# Reading a nanobody interface, mutation by mutation

The target is a nodulation protein from the Rhizobium/Agrobacterium group, or possibly one domain of it.

Target sequence: MSIVGRLISRFPHRELPIRRLLAQSAEFRAVCADYEEALAAMRHWQATNCDAKAKEYGAFASELEAEIVRMLDLSTEPKP

The site is a helical surface that mixes charged side chains with small hydrophobic and aromatic ones. The binder is a nanobody (VHH) of 120 residues.

Starting binder sequence: QVQLVESGGGLVQPGGSLRLSCAASGFDFSNYPLSWVRQAPGEGFEWVSSIFRLGRTIDGDSAKGRFTTSRDDAKNTLYLQMSNLQPEDTGVYYCATIAYSDDSFRITSWGQGTQVTVSS

The predicted pose of the binder on its target:
Amino acid sequence: MSIVGRLISRFPHRELPIRRLLAQSAEFRAVCADYEEALAAMRHWQATNCDAKAKEYGAFASELEAEIVRMLDLSTEPKP
Amino acid sequence: QVQLVESGGGLVQPGGSLRLSCAASGFDFSNYPLSWVRQAPGEGFEWVSSIFRLGRTIDGDSAKGRFTTSRDDAKNTLYLQMSNLQPEDTGVYYCATIAYSDDSFRITSWGQGTQVTVSS
């Protein structure tokens, strides 16, 4: 499944802003790519029973997810 | 034809400092996380640190508080600033790209390494 498909699955009511930001924002693409790699690293360290490292990558993924949501919200809501 | 070329190693006394560089070519450097790994003689590989696309670093236990990893995407270069070096830091230091997939990972490219020797 493509990164675009994974993001739409995660945020199903945000398809248009996801596609727009992926097309027009290098920053959004970098945040999303780091998010996916942080999740993969977290799963790796969980599977090898290294809980401290898994928590560190999990916290990083949570920060990136919050940033993704913030960028999506800004792209869809009018601001003064 | 991915290339990673480490440099900056050498002989240093305990407590000393070194700055390692890794020159990268043959791929879009800014689109990848990068890592430092090391190997002492007769030992396995140890993860030193990783740096992500946006500059966030995740440090291994041996690096915390002593080593700083950075990247300069305009120069396609990864750096490791090492301080307070001790004899147990002796080894060959490699710049690496890694891939995570489905709760696994592998090192996809390595440089030739640069030797760091810490002895009194």
């Amino acid at each position: 499944m493509s990164i675009v498909g994974r993001l739409i699955s995660r945020f199903p009511h945000r398809e248009l802003p996801i596609r727009r930001l992926l097309a027009q924002s290098a920053e959004f693409r970098a945040v999303c790519a780091d998010y996916e790699e942080a999740l993969a690293a977290m799963r790796h360290w969980q599977a090898t029973n290294c809980d401290a490292k898994a928590k560190e990558y999990g916290a990083f993924a949570s920060e990136l997810e919050a940033e993704i949501v913030r960028m999506l919200d800004l792209s869809t809501e009018p601001k003064p | 034809q991915v290339q990673l070329v480490e440099s900056g190693g050498g002989l240093v006394q305990p407590g000393g400092s070194l700055r390692l560089s890794c020159a990268a070519s043959g791929f879009d450097f800014s689109n990848y996380p990068l890592s430092w790994v090391r190997q002492a003689p007769g030992e396995g590989f140890e993860w030193v640190s990783s740096i992500f696309r946006l500059g966030r670093t995740i440090d291994g236990d041996s690096a915390k508080g002593r080593f700083t990893t950075s990247r300069d995407d305009a120069k396609n270069t990864l750096y490791l600033q090492m301080s307070n070096l001790q004899p147990e830091d002796t080894g060959v230091y490699y710049c690496a790209t890694i891939a995570y997939s489905d709760d696994s990972f592998r090192i996809t490219s390595w440089g030739q390494g640069t030797q760091v020797t810490v002895s009194s």

All complexes here are modeled, and the binding outcomes are predicted from them rather than measured. Numbering runs sequentially along each chain and follows no antibody scheme.

In the starting complex, the binder's CDR2 loop lies against target residues A30, V31, A33, D34 and E37, and extends to K53, E56, Y57, F60 and E63. CDR1 touches target E37, and CDR3 meets target A40, A41 and H44. Each mutant is made from the best design so far, called the parent, and compared with it.

## 1. S104G

Predicted affinity for the S104G mutant stays about the same. Binder S104, in CDR3, only grazes target H44, and glycine does likewise, so the serine side chain appears to contribute little. Elsewhere, binder F52 loses its packing on target E37 and binder D59 its backbone hydrogen bond to target K53, while binder K64 moves away from that like-charged lysine. The starting design remains the parent.

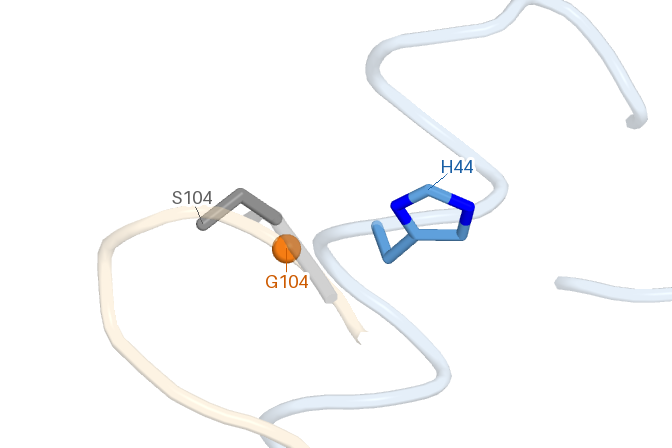
S104G beside target H44, with the old side chain in gray, the new in orange and target residues in blue. Only one of the repeated predictions is pictured each time, with dashes for its possible hydrogen bonds; the text counts only contacts that most of the models share.

## 2. L54Y

The modeled complex suggests that L54Y greatly loosens binding. In CDR2, binder L54 rests on target A30 and V31, and its backbone forms a hydrogen bond to target D34. Tyrosine gives up these contacts and merely brushes target E27.

The neighboring binder R53 also shifts, trading its packing on target A33 and salt bridge with E37 for packing on V31 and a salt bridge with E67. The ring is probably too bulky for this spot and displaces the loop. The parent keeps L54.

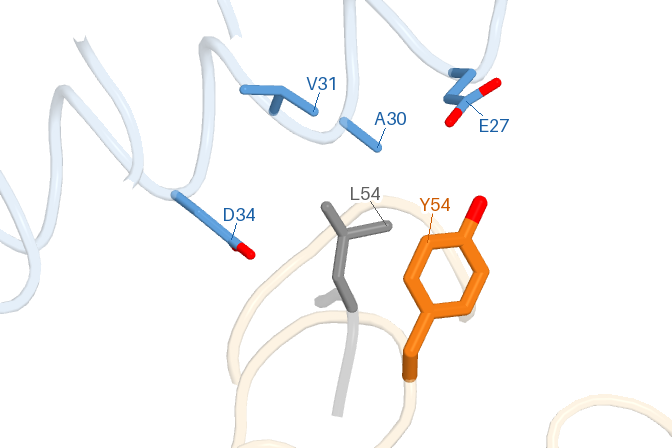
L54Y with target E27, A30, V31 and D34.

## 3. D103S

After D103S, predicted binding remains comparable. Binder D103, in CDR3, makes only glancing contact with target R43 and H44, and serine keeps a light touch on H44. The aspartate forms no steady salt bridge in this parent, which may be why its charge is dispensable. The mutation is not carried forward.

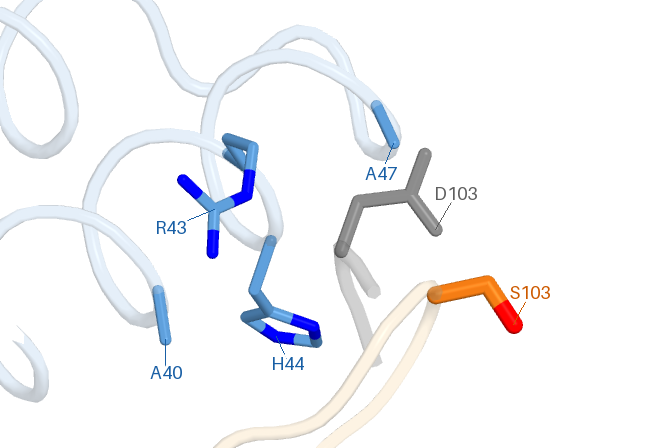
D103S with target A40, R43, H44 and A47.

## 4. R53D

The computed result for R53D is much weaker binding. Binder R53, in CDR2, lies along target A30, A33 and D34, forms salt bridges with D34 and E37, and hydrogen-bonds to D34 through its backbone.

The mutant cannot be placed reliably on the target, so its contacts are unknown. A likely explanation is that aspartate removes the long side chain and brings a negative charge to an already acidic patch. R53 stays.

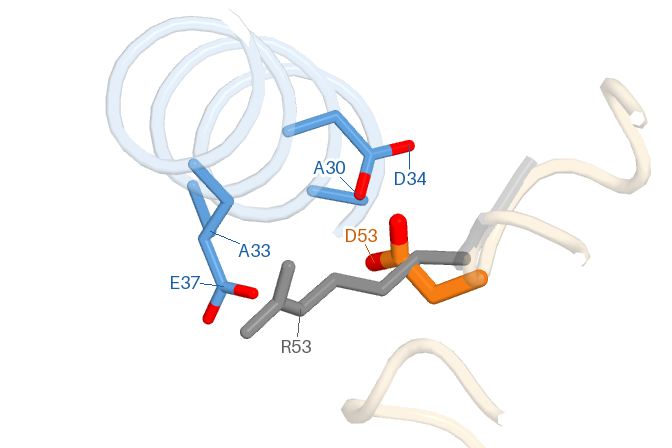
R53D laid onto the parent's pose, with target A30, A33, D34 and E37.

## 5. Y100K

Relative to the parent, Y100K is predicted to make a far poorer binder. Binder Y100, in CDR3, covers target A40, A41 and H44, whereas the lysine mutant has no trustworthy bound arrangement. Alanines leave a shallow, nonpolar surface on a helix that suits a broad ring. A flexible, charged lysine is presumably a poor substitute. The parent is unchanged.

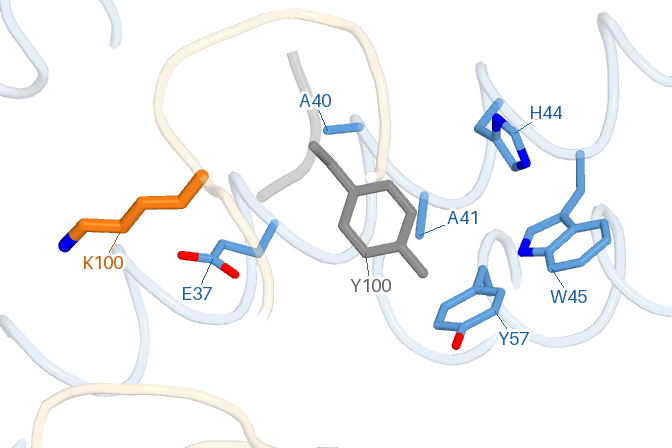
Y100K laid onto the parent's pose, with target E37, A40, A41, H44, W45 and Y57.

## 6. S104K

Predicted affinity for the S104K mutant is essentially unchanged. The serine's faint contact with target H44 gives way to a lysine with no lasting partner, and binder F52 loses its packing on target E37. With both glycine and lysine tolerated, position 104 seems to lie at the margin of the interface. Serine is retained.

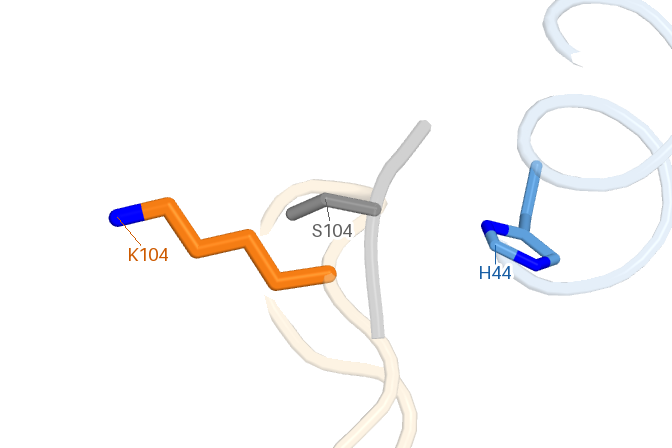
S104K beside target H44.

## 7. R56Q

Modeling suggests that R56Q does not appreciably change binding. Binder R56, in CDR2, leans on target F60 and forms a salt bridge with target E63. Glutamine preserves the packing but loses the bridge. An ion pair can be worth little when water solvates the separate charges nearly as well, and that may be the case here. The parent keeps R56.

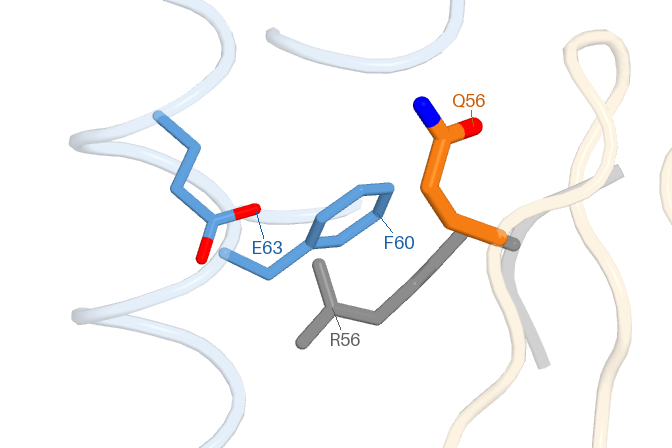
R56Q with target F60 and E63.

## 8. P33V+S50T

After P33V+S50T, predicted binding improves. Binder P33, in CDR1, packs against target E37, while valine only skims D34 and E37. At binder position 50, in CDR2, serine and threonine both lightly touch target Y57. Nearby, binder F52 gains packing on target A38.

Both new residues are beta-branched and might help shape the loops, but the direct contacts do not explain the gain. Neither mutation is tested alone, so neither can take the credit. The double mutant becomes the parent.

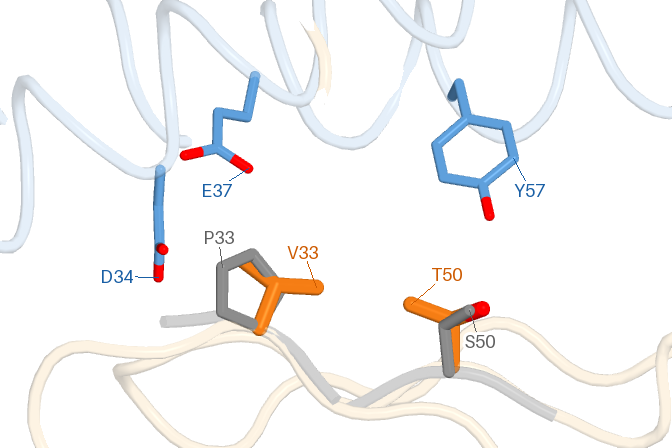
P33V+S50T with target D34, E37 and Y57.

## 9. L54T

For L54T, the computation gives tighter binding. Binder T54 keeps the leucine's contacts with target A30 and V31 and its backbone hydrogen bond to D34, and adds packing and a further hydrogen bond to D34. Threonine plausibly suits this mixed surface by offering a methyl group to the nonpolar residues and a hydroxyl to the carboxylate. Tyrosine also has a hydroxyl, but carries it at the far end of a large ring.

Elsewhere, binder Y100 gains packing on target H44 and a hydrogen bond to W45, while binder F52 loses its contact with target A38. L54T is carried forward into the new parent.

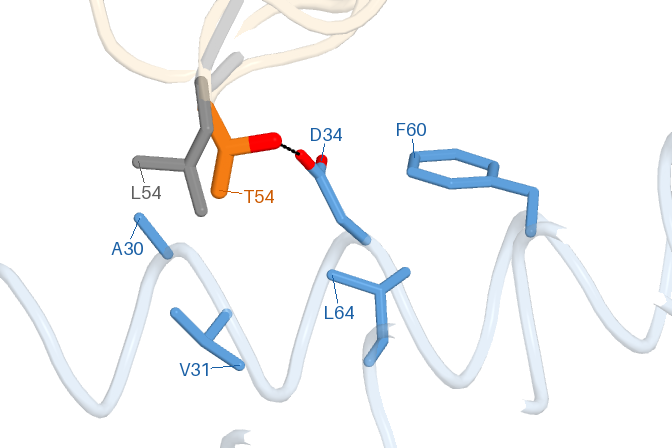
L54T with target A30, V31, D34, F60 and L64.

## 10. Y100L

Compared with the parent, Y100L is expected to give a poorer binder. Binder Y100 now lies against target A40, A41 and H44, with a hydrogen bond to W45 and a backbone hydrogen bond to E37. Leucine manages only packing on E37. Binder F105 also leaves target H44, and binder D59 loses its bond to target K53.

Taken with Y100K, this suggests that hydrophobicity alone is not enough, and that the ring, its hydroxyl or both matter. Y100 stays.

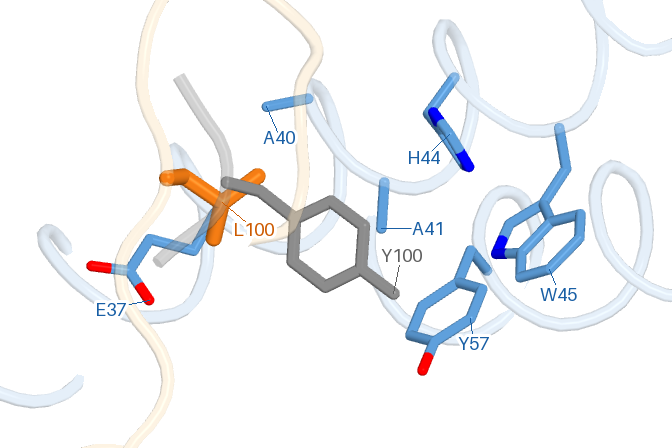
Y100L with target E37, A40, A41, H44, W45 and Y57.

## 11. I58L

Predicted affinity for the I58L mutant holds about level. Binder I58, in CDR2, sits against target E56 and Y57. Leucine keeps both and also reaches F60, while the backbone bond from binder D59 to target K53 disappears. This patch seems to accept either branching pattern, and the added contact brings no net benefit. The parent retains I58.

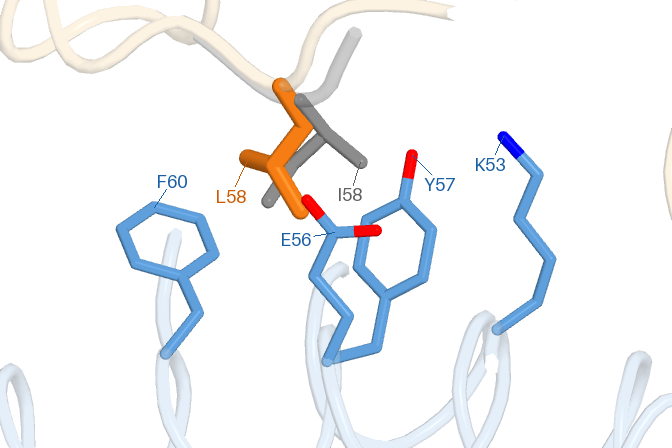
I58L with target K53, E56, Y57 and F60.

## 12. F52R

The models indicate that F52R loosens binding severely. Binder F52, in CDR2, nestles against target D34, Y57 and F60, and no dependable complex emerges once it becomes arginine. Although acidic target residues are close, a positive charge apparently cannot replace a phenyl ring packed against aromatic neighbors. The mutation is discarded.

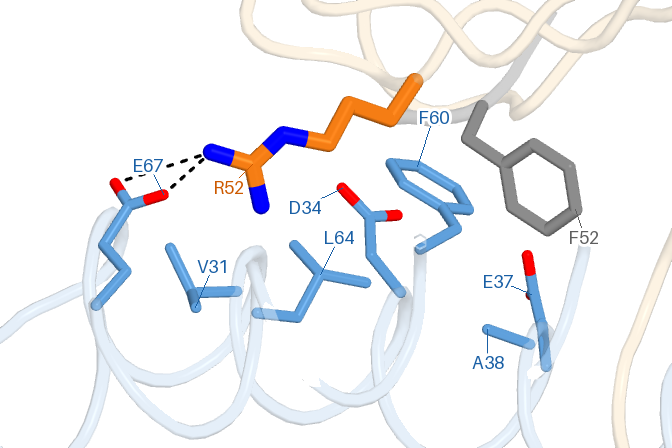
F52R with target V31, D34, E37, A38, F60, L64 and E67.

## 13. S101R

After S101R, modeled binding remains much as it was. Binder S101, in CDR3, just reaches target A40, and arginine makes no persistent contact. The larger side chain probably points into solvent, even though its neighbor Y100 is closely engaged. The parent stands.

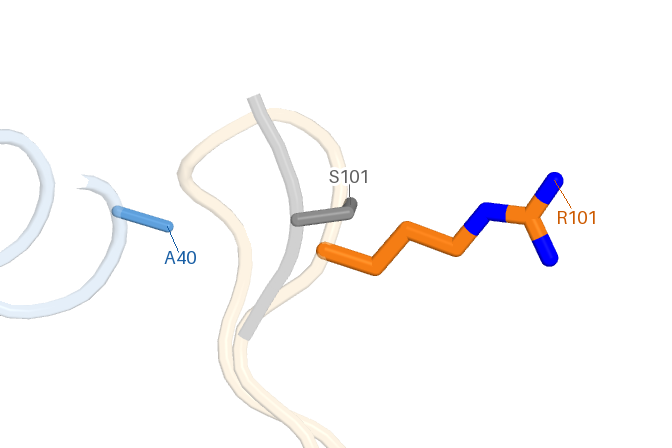
S101R beside target A40.

## 14. D102G

The computed result for D102G is essentially unaltered binding. Binder D102, in CDR3, hydrogen-bonds to target R43 through its backbone, and glycine does the same. A main-chain contact can survive removal of the side chain, which likely accounts for the tolerance. D102 is kept.

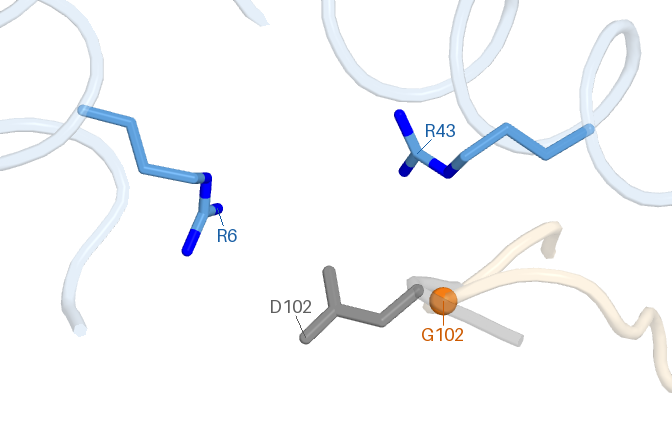
D102G with target R6 and R43.

## 15. A99S

Relative to the parent, A99S is predicted to make a better binder. At this CDR3 position, alanine and serine both have only marginal contact with target E37. The adjacent binder Y100, however, gains packing on target Y57, while binder D59 loses its backbone bond to target K53.

Serine may act indirectly by adjusting how the tyrosine sits, though its own contacts do not show how. This mutant becomes the parent.

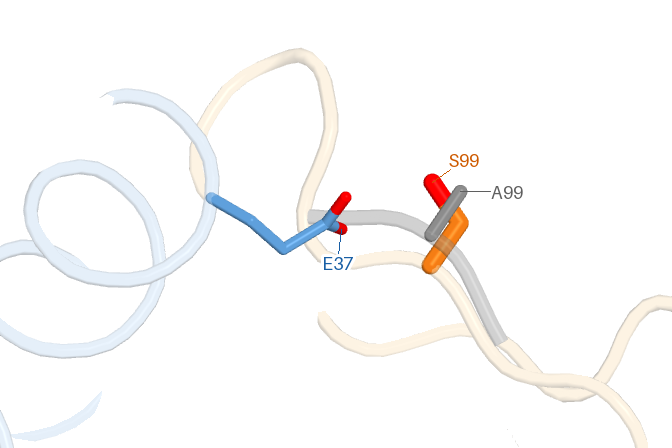
A99S beside target E37.

## 16. R53S+I58L

Predicted affinity for the R53S+I58L mutant falls sharply. In the parent, binder R53 packs against and hydrogen-bonds to target A33 and D34, and forms salt bridges with D34 and E37. Binder I58 rests on target E56 and Y57. The mutant's placement is too uncertain to assign contacts.

Because I58L alone changes little in an earlier parent, R53S is the likelier cause. Serine is uncharged, so losing the arginine appears costly even without the repulsion proposed for R53D. Neither mutation is kept.

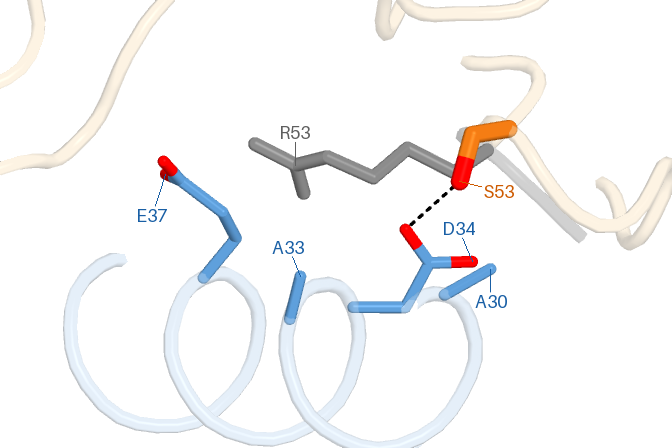
R53S with target A30, A33, D34 and E37.

## The final design and what the target wants

The best design is mutant 15, which carries P33V+S50T+L54T+A99S. It is predicted to bind far better than the starting nanobody, and its interface is modeled with confidence.

Final binder sequence: QVQLVESGGGLVQPGGSLRLSCAASGFDFSNYVLSWVRQAPGEGFEWVSTIFRTGRTIDGDSAKGRFTTSRDDAKNTLYLQMSNLQPEDTGVYYCATISYSDDSFRITSWGQGTQVTVSS

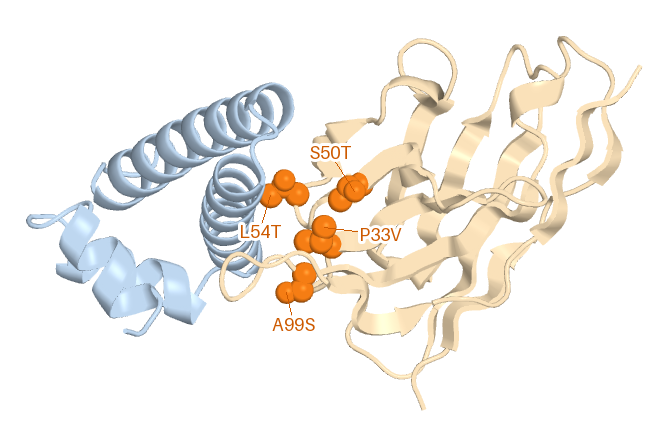
The whole final complex, with the target in pale blue, the binder in pale orange and side chains that differ from the start as orange spheres.

The predictions favor an interface carried by binder positions 52, 53, 54 and 100. Position 52 suits a phenylalanine against target Y57 and F60, and position 53 an arginine that reaches both target D34 and E37. Position 54 does best with a compact threonine, which fits against target A30 and V31 while hydrogen-bonding to D34. Position 100 favors tyrosine, spread across target E37, A40, A41, H44 and Y57 and hydrogen-bonded to W45.

Around this core, the predictions favor binder V33 and T50 as a pair, along with S99, perhaps because they help position their neighbors. Binder positions 56, 58 and 101 to 104 tolerate the substitutions tried, without benefit. That tolerance may depend on the parent, since binder D103 forms a salt bridge with target R43 in the final model.

The changes to avoid, according to these models, are a bulky ring at binder position 54, loss of the arginine at 53, a positive charge in place of the ring at 52, and a charged or aliphatic side chain in place of the tyrosine at 100.